Client: The target is an ACB domain-containing protein from Coemansia: MSFVITNEELKSLHADNPANEVKVAIETAATSDDDGSKQALLAKFLAASKEVTTLTKTPSNDVKLTLYALYKQGLGATPTKPGMLDFVGKKKYEAWEGKKNLKTDEAQQQYIDQVEELKKAEKI

The starting nanobody, numbered sequentially like the target, is: EVQLVESGGGVVQPGGSLRLSCVASRIIVRLTDIAWYRQTPGNQRDWLATIDPRFLDFYADSVKGRFTVSRDNAKNTVYLQMNSLRPEDTALYYCRDSSSGYWGQGTLVTVSS

Structure prediction before any mutation:
């Protein structure tokens, strides 16, 4: 499988990112990306994932679970069941299962939209 | 074998504060969900807070706004900062690693008037 990373932000992230699933997501987006639109969307998605960590107003647990589910789905990951006594892991799994049928670009866009809503709330 | 060691428990007045520590070995706390639970005699362990690798911290409604979970990656330690403590917060406090399923042995917090 060949890929061509043409987006400058993704080149930097690909070179330096220690997380394997982020590297794979970049390589996947760069595969068969005729006009660079898949890479542009992924770059916005990854930027949103960094921006969300700078917010000062804490979102609800439900919004955090939605962000988790969209993040994992946007990276192209597949849900795995948590351990029996993992309370948050069960909530994460349930949320992610609810998003498993989203295509990666759909999940990426919904993640970006959710972060933008939180940024608007932060200003109010 | 994974080990989690809680510390920082003690006796405190209502309205007081304590910081609990969970020092881990044979796991890397930056790479897994670490959660705090508490237990009173005769009851199940109640989930309180979780910190995940992406800094998406989660809180039970009963402690939201009073308790804060945080992580020091260099010390491989997770903290539970407990403020505005109430007598009903009296319990044995545990940390748990999601990836291994292991628990610490607990640290006792007593809030007494």
């Amino acid at each position: 499988m060949s890929f061509v990373i043409t987006n400058e932000e993704l080149k930097s992230l690909h070179a330096d990112n220690p997380a394997n699933e982020v590297k794979v997501a970049i390589e996947t987006a760069a595969t068969s990306d005729d006009d660079g639109s898949k890479q542009a969307l992924l770059a916005k998605f990854l930027a949103a994932s960094k921006e969300v960590t700078t917010l000062t107003k804490t979102p609800s647990n439900d919004v955090k679970l939605t962000l988790y589910a969209l993040y994992k789905q946007g990276l192209g990951a597949t849900p795995t069941k948590p351990g029996m006594l993992d309370f948050v892991g069960k909530k994460k799994y349930e949320a992610w299962e609810g998003k498993k049928n989203l295509k990666t670009d759909e999940a990426q866009q919904q993640y970006i939209d959710q972060v933008e809503e939180l940024k608007k709330a932060e200003k109010i | 074998e994974v080990q989690l060691v809680e510390s920082g428990g003690g006796v405190v007045q209502p309205g007081g504060s304590l910081r609990l520590s969970c020092v881990a070995s044979r796991i890397i706390v930056r790479l897994t969900d670490i959660a705090w639970y508490r237990q009173t005699p005769g009851n199940q362990r109640d989930w309180l807070a979780t910190i995940d690798p992406r800094f998406l911290d989660f809180y039970a409604d009963s402690v939201k706004g009073r308790f804060t979970v945080s992580r020091d990656n260099a010390k491989n330690t997770v903290y539970l900062q407990m403020n505005s403590l109430r007598p009903e917060d009296t319990a044995l406090y545990y940390c748990r690693d999601s990836s291994s399923g292991y628990w610490g042995q607990g640290t006792l917090v007593t809030v007494s008037s």

Consultant: Every structure and binding outcome here is a prediction, with no measured affinity behind it.

Client: Will the target be bound less tightly after Arg54Phe+Leu56Phe in the binder's CDR2?

Consultant: No, about equally tightly in the prediction, so the starting design stays. The pose shifts: position 54 trades the target's Tyr71 for Phe3 and Tyr68, while position 56, which only grazed the target's Lys64 and Tyr68, now rests against Val52, Lys64 and Leu67. The binder's Leu31 also reaches target Leu13. The new packing seems to offset what is lost.

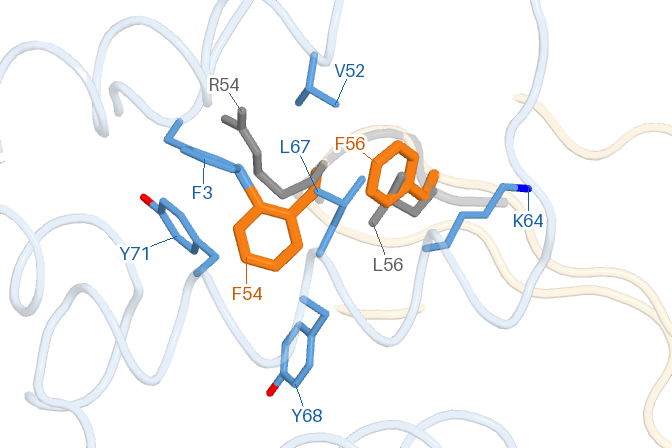
Arg54Phe+Leu56Phe near target Phe3, Val52, Lys64, Leu67, Tyr68 and Tyr71, with old side chains gray (laid onto the new pose), new ones orange and target residues blue. Each close-up shows one of several predicted models, with close polar atoms joined by dashes; the text follows the consensus of the predictions, so the two can differ.

Client: Does Ser98Arg, in CDR3, improve binding?

Consultant: No, predicted binding is far worse. Ser98 hydrogen-bonds to the target's Asp86, and although arginine could pair with that acid, no reliable pose emerges. The longer side chain may not suit this particular arrangement.

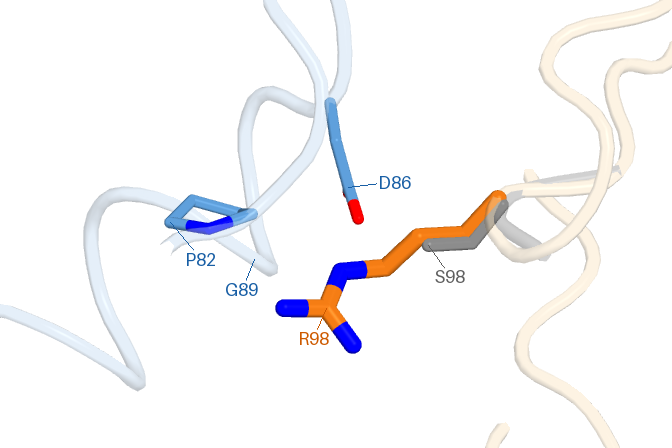
Ser98Arg laid onto the earlier pose, near target Pro82, Asp86 and Gly89.

Client: Suppose I claim that Asp52Leu+Tyr59Asn+Ser98Val beats the best design so far. Do you agree?

Consultant: I disagree; it is predicted to bind far worse. In CDR2, Asp52 forms a salt bridge with the target's Lys92, and Tyr59 brushes Asn61. Leucine cannot keep that bridge, nor valine the hydrogen bond to target Asp86. The variant has no dependable pose, and the blame cannot be divided among the edits.

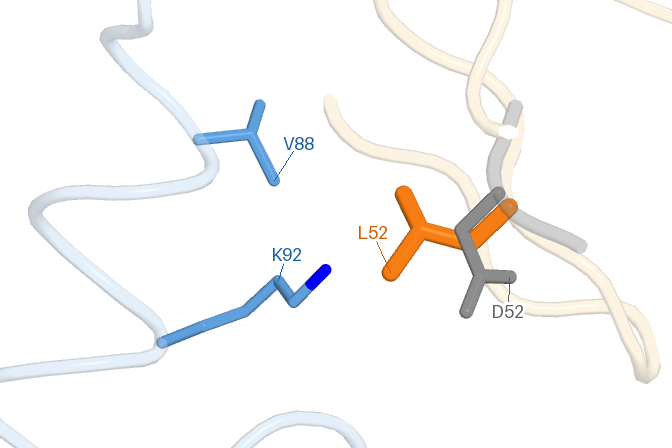
Asp52Leu beside target Val88 and Lys92.

Client: Does Arg54Val reduce binding?

Consultant: Yes, it reduces predicted binding, and the binder's placement becomes uncertain. Arg54 lies against the target's Tyr71. Valine is probably too short to replace that contact, whereas the earlier phenylalanine, alongside another edit, found other aromatic partners.

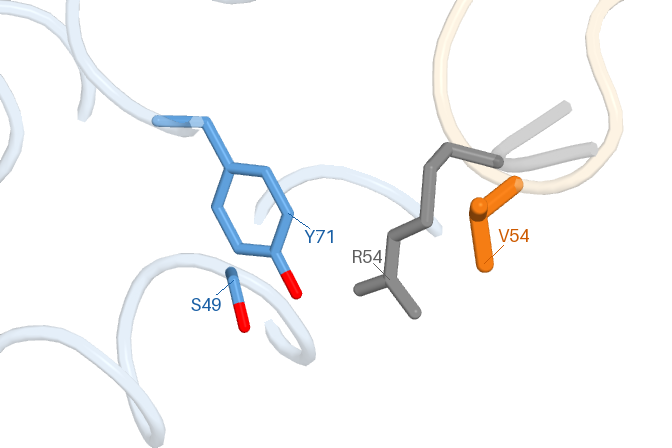
Arg54Val laid onto the earlier pose, near target Ser49 and Tyr71.

Client: After Ile28Asp, in CDR1, does binding go down?

Consultant: No, predicted binding rises greatly, making this the best design so far. Ile28 had no stable contact, and Asp28 only skims the target's Pro18, but the pose moves. The binder's Arg30, Leu31 and Asp52 now pack against target Pro18, Ala19 and Lys92, respectively. Its Phe58 leaves target Asn61, and its Ser98 loses the hydrogen bond to Asp86. I infer an indirect benefit, with CDR1 settling onto the target's loop.

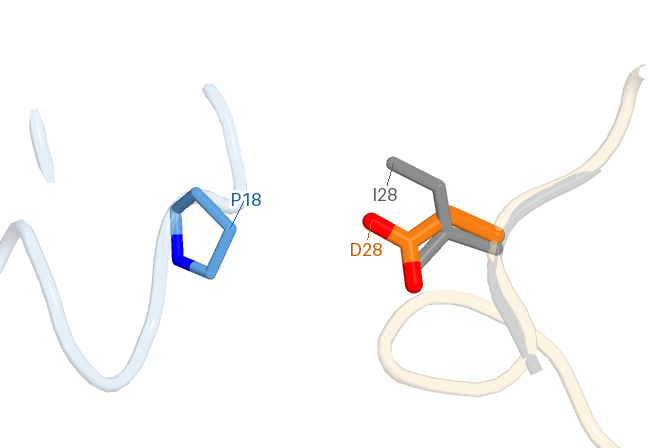
Ile28Asp near target Pro18, with the old binder laid onto the new pose.

Client: Does Asp28Arg disrupt association with the target?

Consultant: Yes, predicted association is much weaker. Arg28 lacks even the light touch on target Pro18. The binder's Ser98 regains its bond to target Asp86, but its Phe55 and Leu56 lose target Thr53 and Tyr68. A small or acidic residue at 28 may favor the better pose, though direct contacts don't explain why.

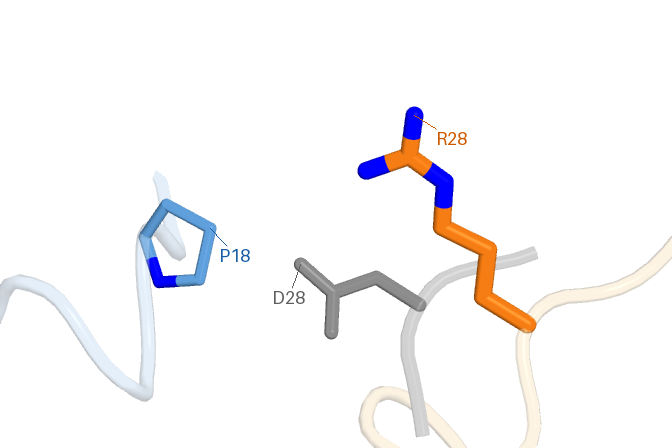
Asp28Arg near target Pro18.

Client: With Asp28 in place, will the target be held less tightly after Ser98Arg?

Consultant: No, modelled binding is about the same, and Ser98 stays. Serine now hardly meets the target's Asp86; arginine packs against it and forms a salt bridge, but also approaches the positive Lys92. Attraction and repulsion may cancel. The same edit was very costly in the starting design, so its effect depends on the background.

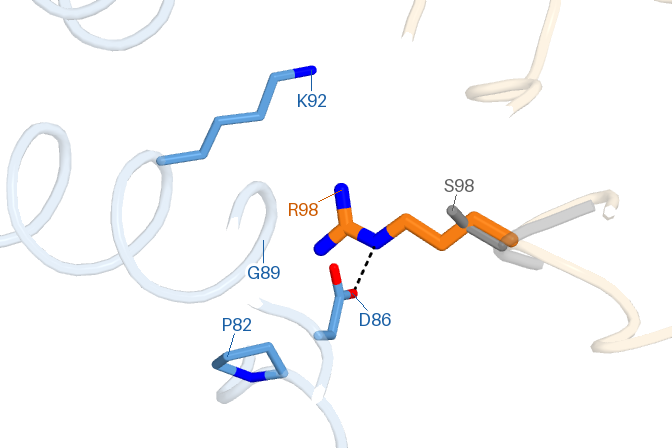
Ser98Arg among target Pro82, Asp86, Gly89 and Lys92.

Client: Does Asp57Pro, in CDR2, improve binding?

Consultant: No, it makes predicted binding worse. The backbone hydrogen bond to the target's Lys64 survives, but the salt bridge to it goes. The binder's Asp52 and Leu56 also stop packing on target Lys92 and Tyr68. Proline's rigid ring may distort the loop, so the lost charge need not be the cause.

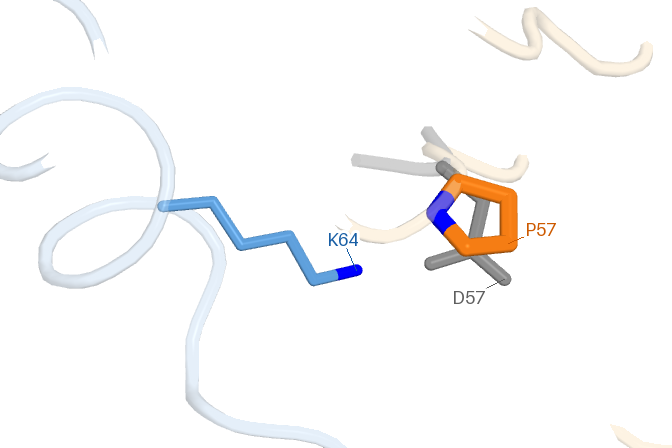
Asp57Pro beside target Lys64.

Client: My claim is that Arg30Leu+Arg54Lys gives a better binder. Agree or disagree?

Consultant: Disagree; the prediction is far worse. Leu30 gives up the target's Pro18. Lys54 keeps target Tyr71 and hydrogen-bonds to Asn17, but loses arginine's packing on Ser49 and the bond to its backbone. The pose shifts, and the binder's Leu31 and Leu56 leave target Ala19 and Tyr68. Keeping the charge at 54 does not rescue this pair.

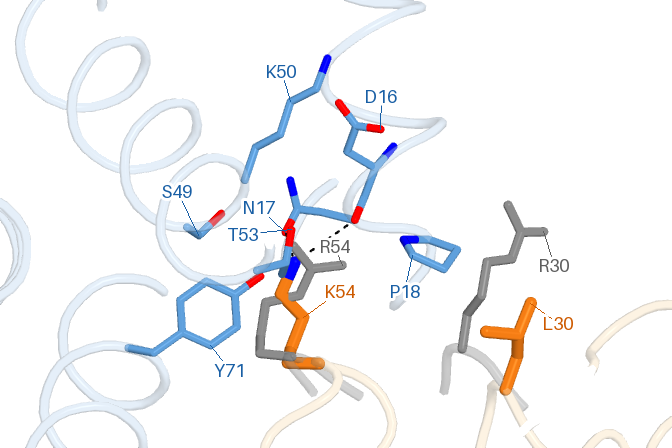
Arg30Leu+Arg54Lys near target Asn17, Pro18, Ser49 and Tyr71.

Client: Does Arg30Tyr+Arg54Tyr reduce binding?

Consultant: Yes, sharply in the prediction, with no trustworthy pose. The arginines engaged the target's Pro18, Ser49 and Tyr71. Stiff rings may be unable to copy their flexible reach, but either edit could be responsible.

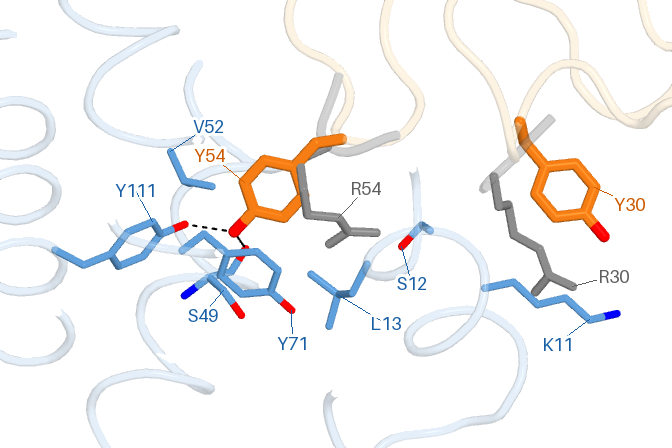
Arg30Tyr+Arg54Tyr near target Leu13, Ser49, Val52 and Tyr71.

Client: Does binding drop after Phe58Ile, in CDR2?

Consultant: Yes, computed binding drops. Phe58 covers the target's Lys64, Leu65 and Val88; isoleucine keeps Val88 and picks up Asn61 instead of the others. Its neighbors rearrange: the binder's Phe55 moves from target Thr53 to Val52 and Leu67, Leu56 replaces Asp52 in packing on target Lys92, and Arg54 leaves target Tyr71. A broad ring seems to fill this site better than a branched chain.

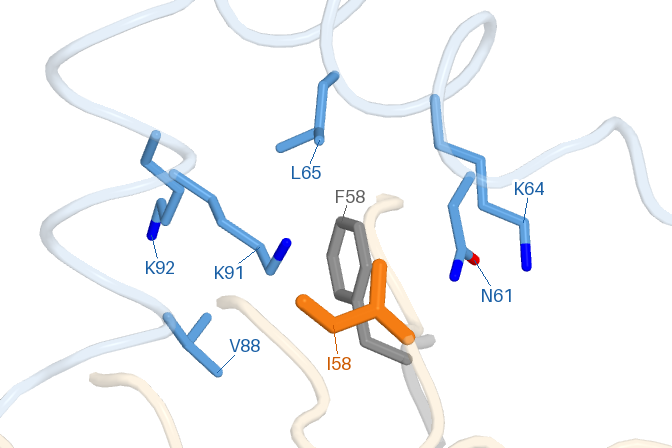
Phe58Ile among target Asn61, Lys64, Leu65, Val88 and Lys92.

Client: Does Leu31Ile+Leu56Met+Ser98His disrupt association?

Consultant: No, it promotes predicted association, and this becomes the best design so far. Ile31 keeps the target's Pro18 and Ala19. Met56 keeps target Lys64 and exchanges Tyr68 for Val52. His98 packs against and hydrogen-bonds to target Asp86, and the binder's Arg96 gains a bond to the backbone of target Met84. Histidine may reach the acid without arginine's full charge near Lys92, but no edit can be credited alone.

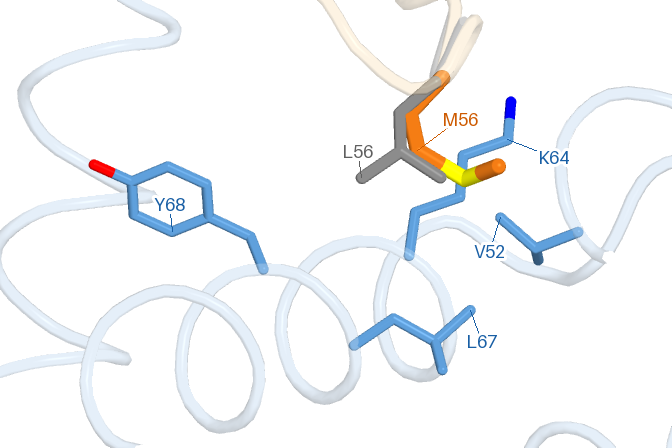
Leu56Met near target Val52, Lys64, Leu67 and Tyr68.

Client: Will the target be bound less tightly after Phe58Gly?

Consultant: Yes, much less tightly by prediction, and no convincing pose remains. The ring sits against the target's Asn61, Lys64, Leu65 and Val88. Glycine leaves nothing to fill that space and may loosen the loop, which fits the milder loss with isoleucine.

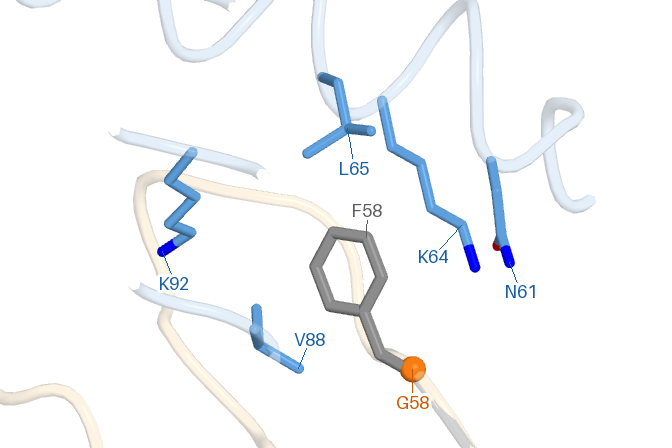
Phe58Gly laid onto the earlier pose, near target Asn61, Lys64, Leu65 and Val88.

Client: Does Arg54Ile+Asp57Ser improve binding?

Consultant: No, expected binding is far worse. In the best design so far, Arg54 forms a salt bridge with the target's Asp16, bonds to the Ser49 backbone and packs against Asn17, Ser49, Thr53 and Tyr71. Isoleucine retains only Tyr71. Ser57 keeps the backbone bond to target Lys64 without the salt bridge, and the binder's Asp52 stops packing on Lys92. I suspect position 54 most, though the edits are not separated.

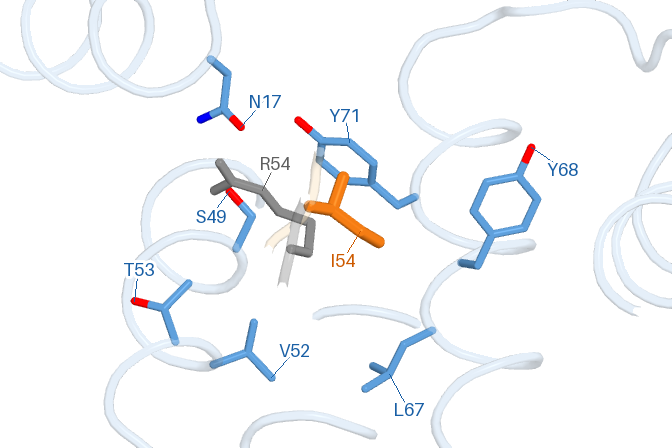
Arg54Ile near target Asn17, Ser49, Thr53 and Tyr71.

Client: Would you agree that Ile31Leu+Arg54Gly makes a better binder?

Consultant: No, it is predicted to bind far worse, without a settled pose. Leucine at 31 has already shown that it can sit on the target's Pro18 and Ala19. The likelier cause is therefore glycine, which removes the side chain linking the target's Asn17 loop to its Ser49 helix.

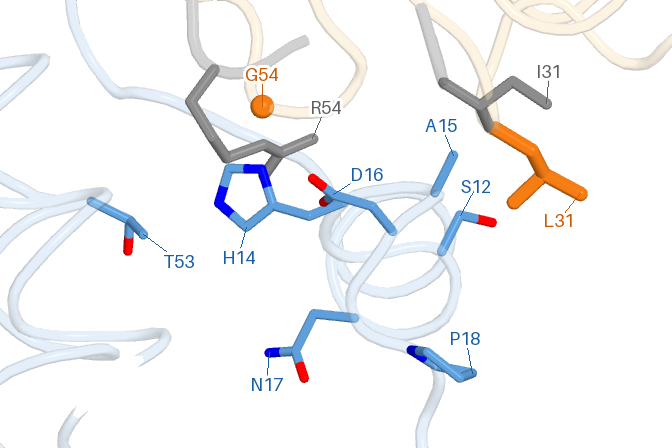
Ile31Leu+Arg54Gly near target Asp16, Asn17, Pro18 and Thr53.

Client: Does Asp57Ile+Phe58Trp reduce binding?

Consultant: No, it increases predicted binding, giving the best design so far. Ile57 loses the salt bridge to the target's Lys64 but keeps the backbone bond, so that bridge is dispensable here. Trp58 retains target Lys64 and Val88, releases Asn61 and Leu65, and reaches Lys92. Its larger ring plausibly suits the lysines' hydrocarbon stems, although either edit may contribute.

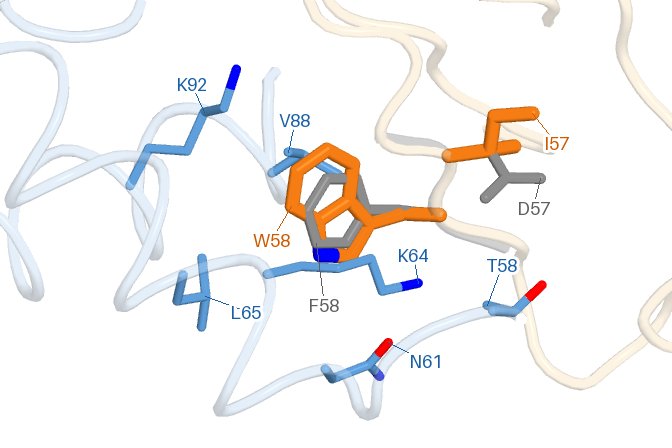
Asp57Ile+Phe58Trp among target Asn61, Lys64, Leu65, Val88 and Lys92.

Client: After Thr50Val+Arg54His, both in CDR2, does binding go down?

Consultant: Yes, it goes down in the prediction. Val50 packs on the target's Val88 just as threonine did. His54 keeps target Ser49, Thr53 and Tyr71 and adds Val52, but loses Asn17 and the bond to the Ser49 backbone. That suggests packing alone does not replace arginine's polar tip, though losing threonine's hydroxyl could also matter.

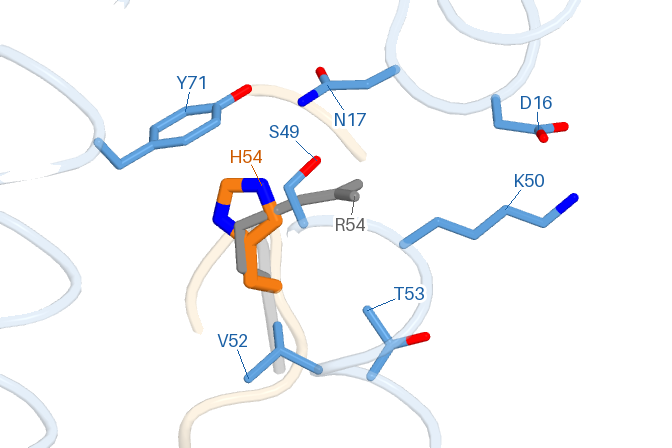
Arg54His near target Asn17, Ser49, Val52, Thr53 and Tyr71.

Client: Does Arg54Ile+Phe55Ile disrupt association?

Consultant: Yes, predicted association suffers badly. Ile54 again holds only the target's Tyr71, while Ile55 preserves the contact with target Thr53. The binder's Trp58 slips from target Lys92 to Asn61. Both designs containing Ile54 fare far worse, which points toward the missing arginine without isolating it.

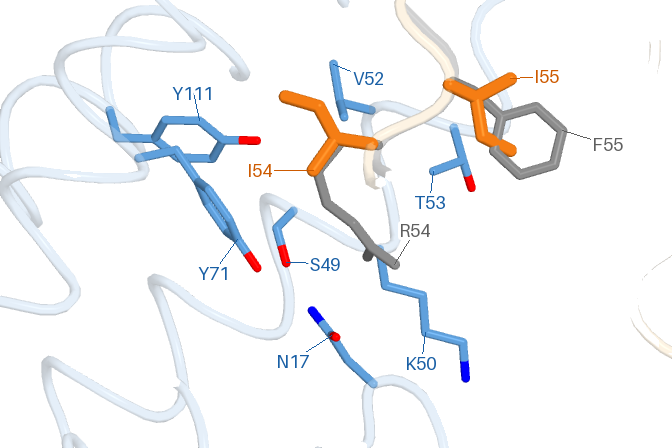
Arg54Ile+Phe55Ile near target Asn17, Ser49, Thr53 and Tyr71.

Client: Which design is best overall?

Consultant: The one carrying Ile28Asp+Leu31Ile+Leu56Met+Asp57Ile+Phe58Trp+Ser98His, which has a confidently modelled interface and is predicted to bind far better than the start: EVQLVESGGGVVQPGGSLRLSCVASRIDVRITDIAWYRQTPGNQRDWLATIDPRFMIWYADSVKGRFTVSRDNAKNTVYLQMNSLRPEDTALYYCRDHSSGYWGQGTLVTVSS

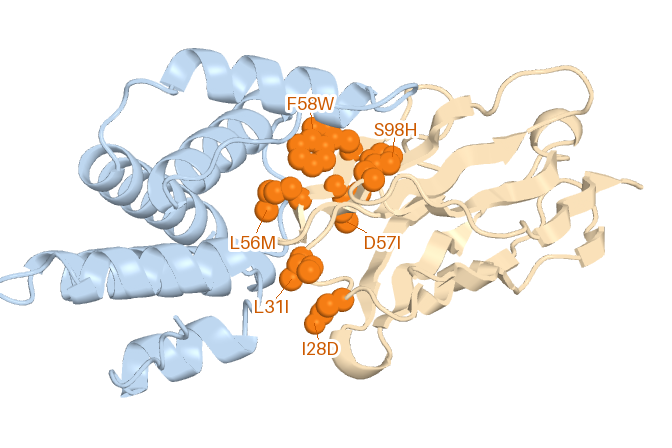
The whole final complex, with the target pale blue, the binder pale orange and side chains that differ from the start as orange spheres.

Client: What does this target want from a binder?

Consultant: The predictions favor an interface centered on CDR2. Position 54 suits arginine, long enough to pack from the target's Asn17 to Tyr71 while bonding to the Ser49 backbone. Position 58 suits a large aromatic over target Lys64 and Val88. Between them, Phe55 and Met56 supply hydrophobic packing on target Thr53, Val52 and Lys64, while position 57 bonds through its backbone and need not be acidic.

In CDR1, they favor Asp28, apparently for the pose it encourages, with Arg30 and an aliphatic residue at 31 on the target's Pro18 and Ala19. In CDR3, His98 and Arg96 offer hydrogen bonds to target Asp86 and the Met84 backbone. The binder's Asp33 and Asp52 pair with target Lys92, and its framework Tyr37 and Trp47 meet target Leu85, Phe87 and Val88, though none of those binder residues was varied alone.

The predictions argue against short side chains at 54, smaller ones at 58, proline at 57 and arginine at 28. Arginine at 98 is neutral at best, a reminder that a new salt bridge need not improve the whole interface.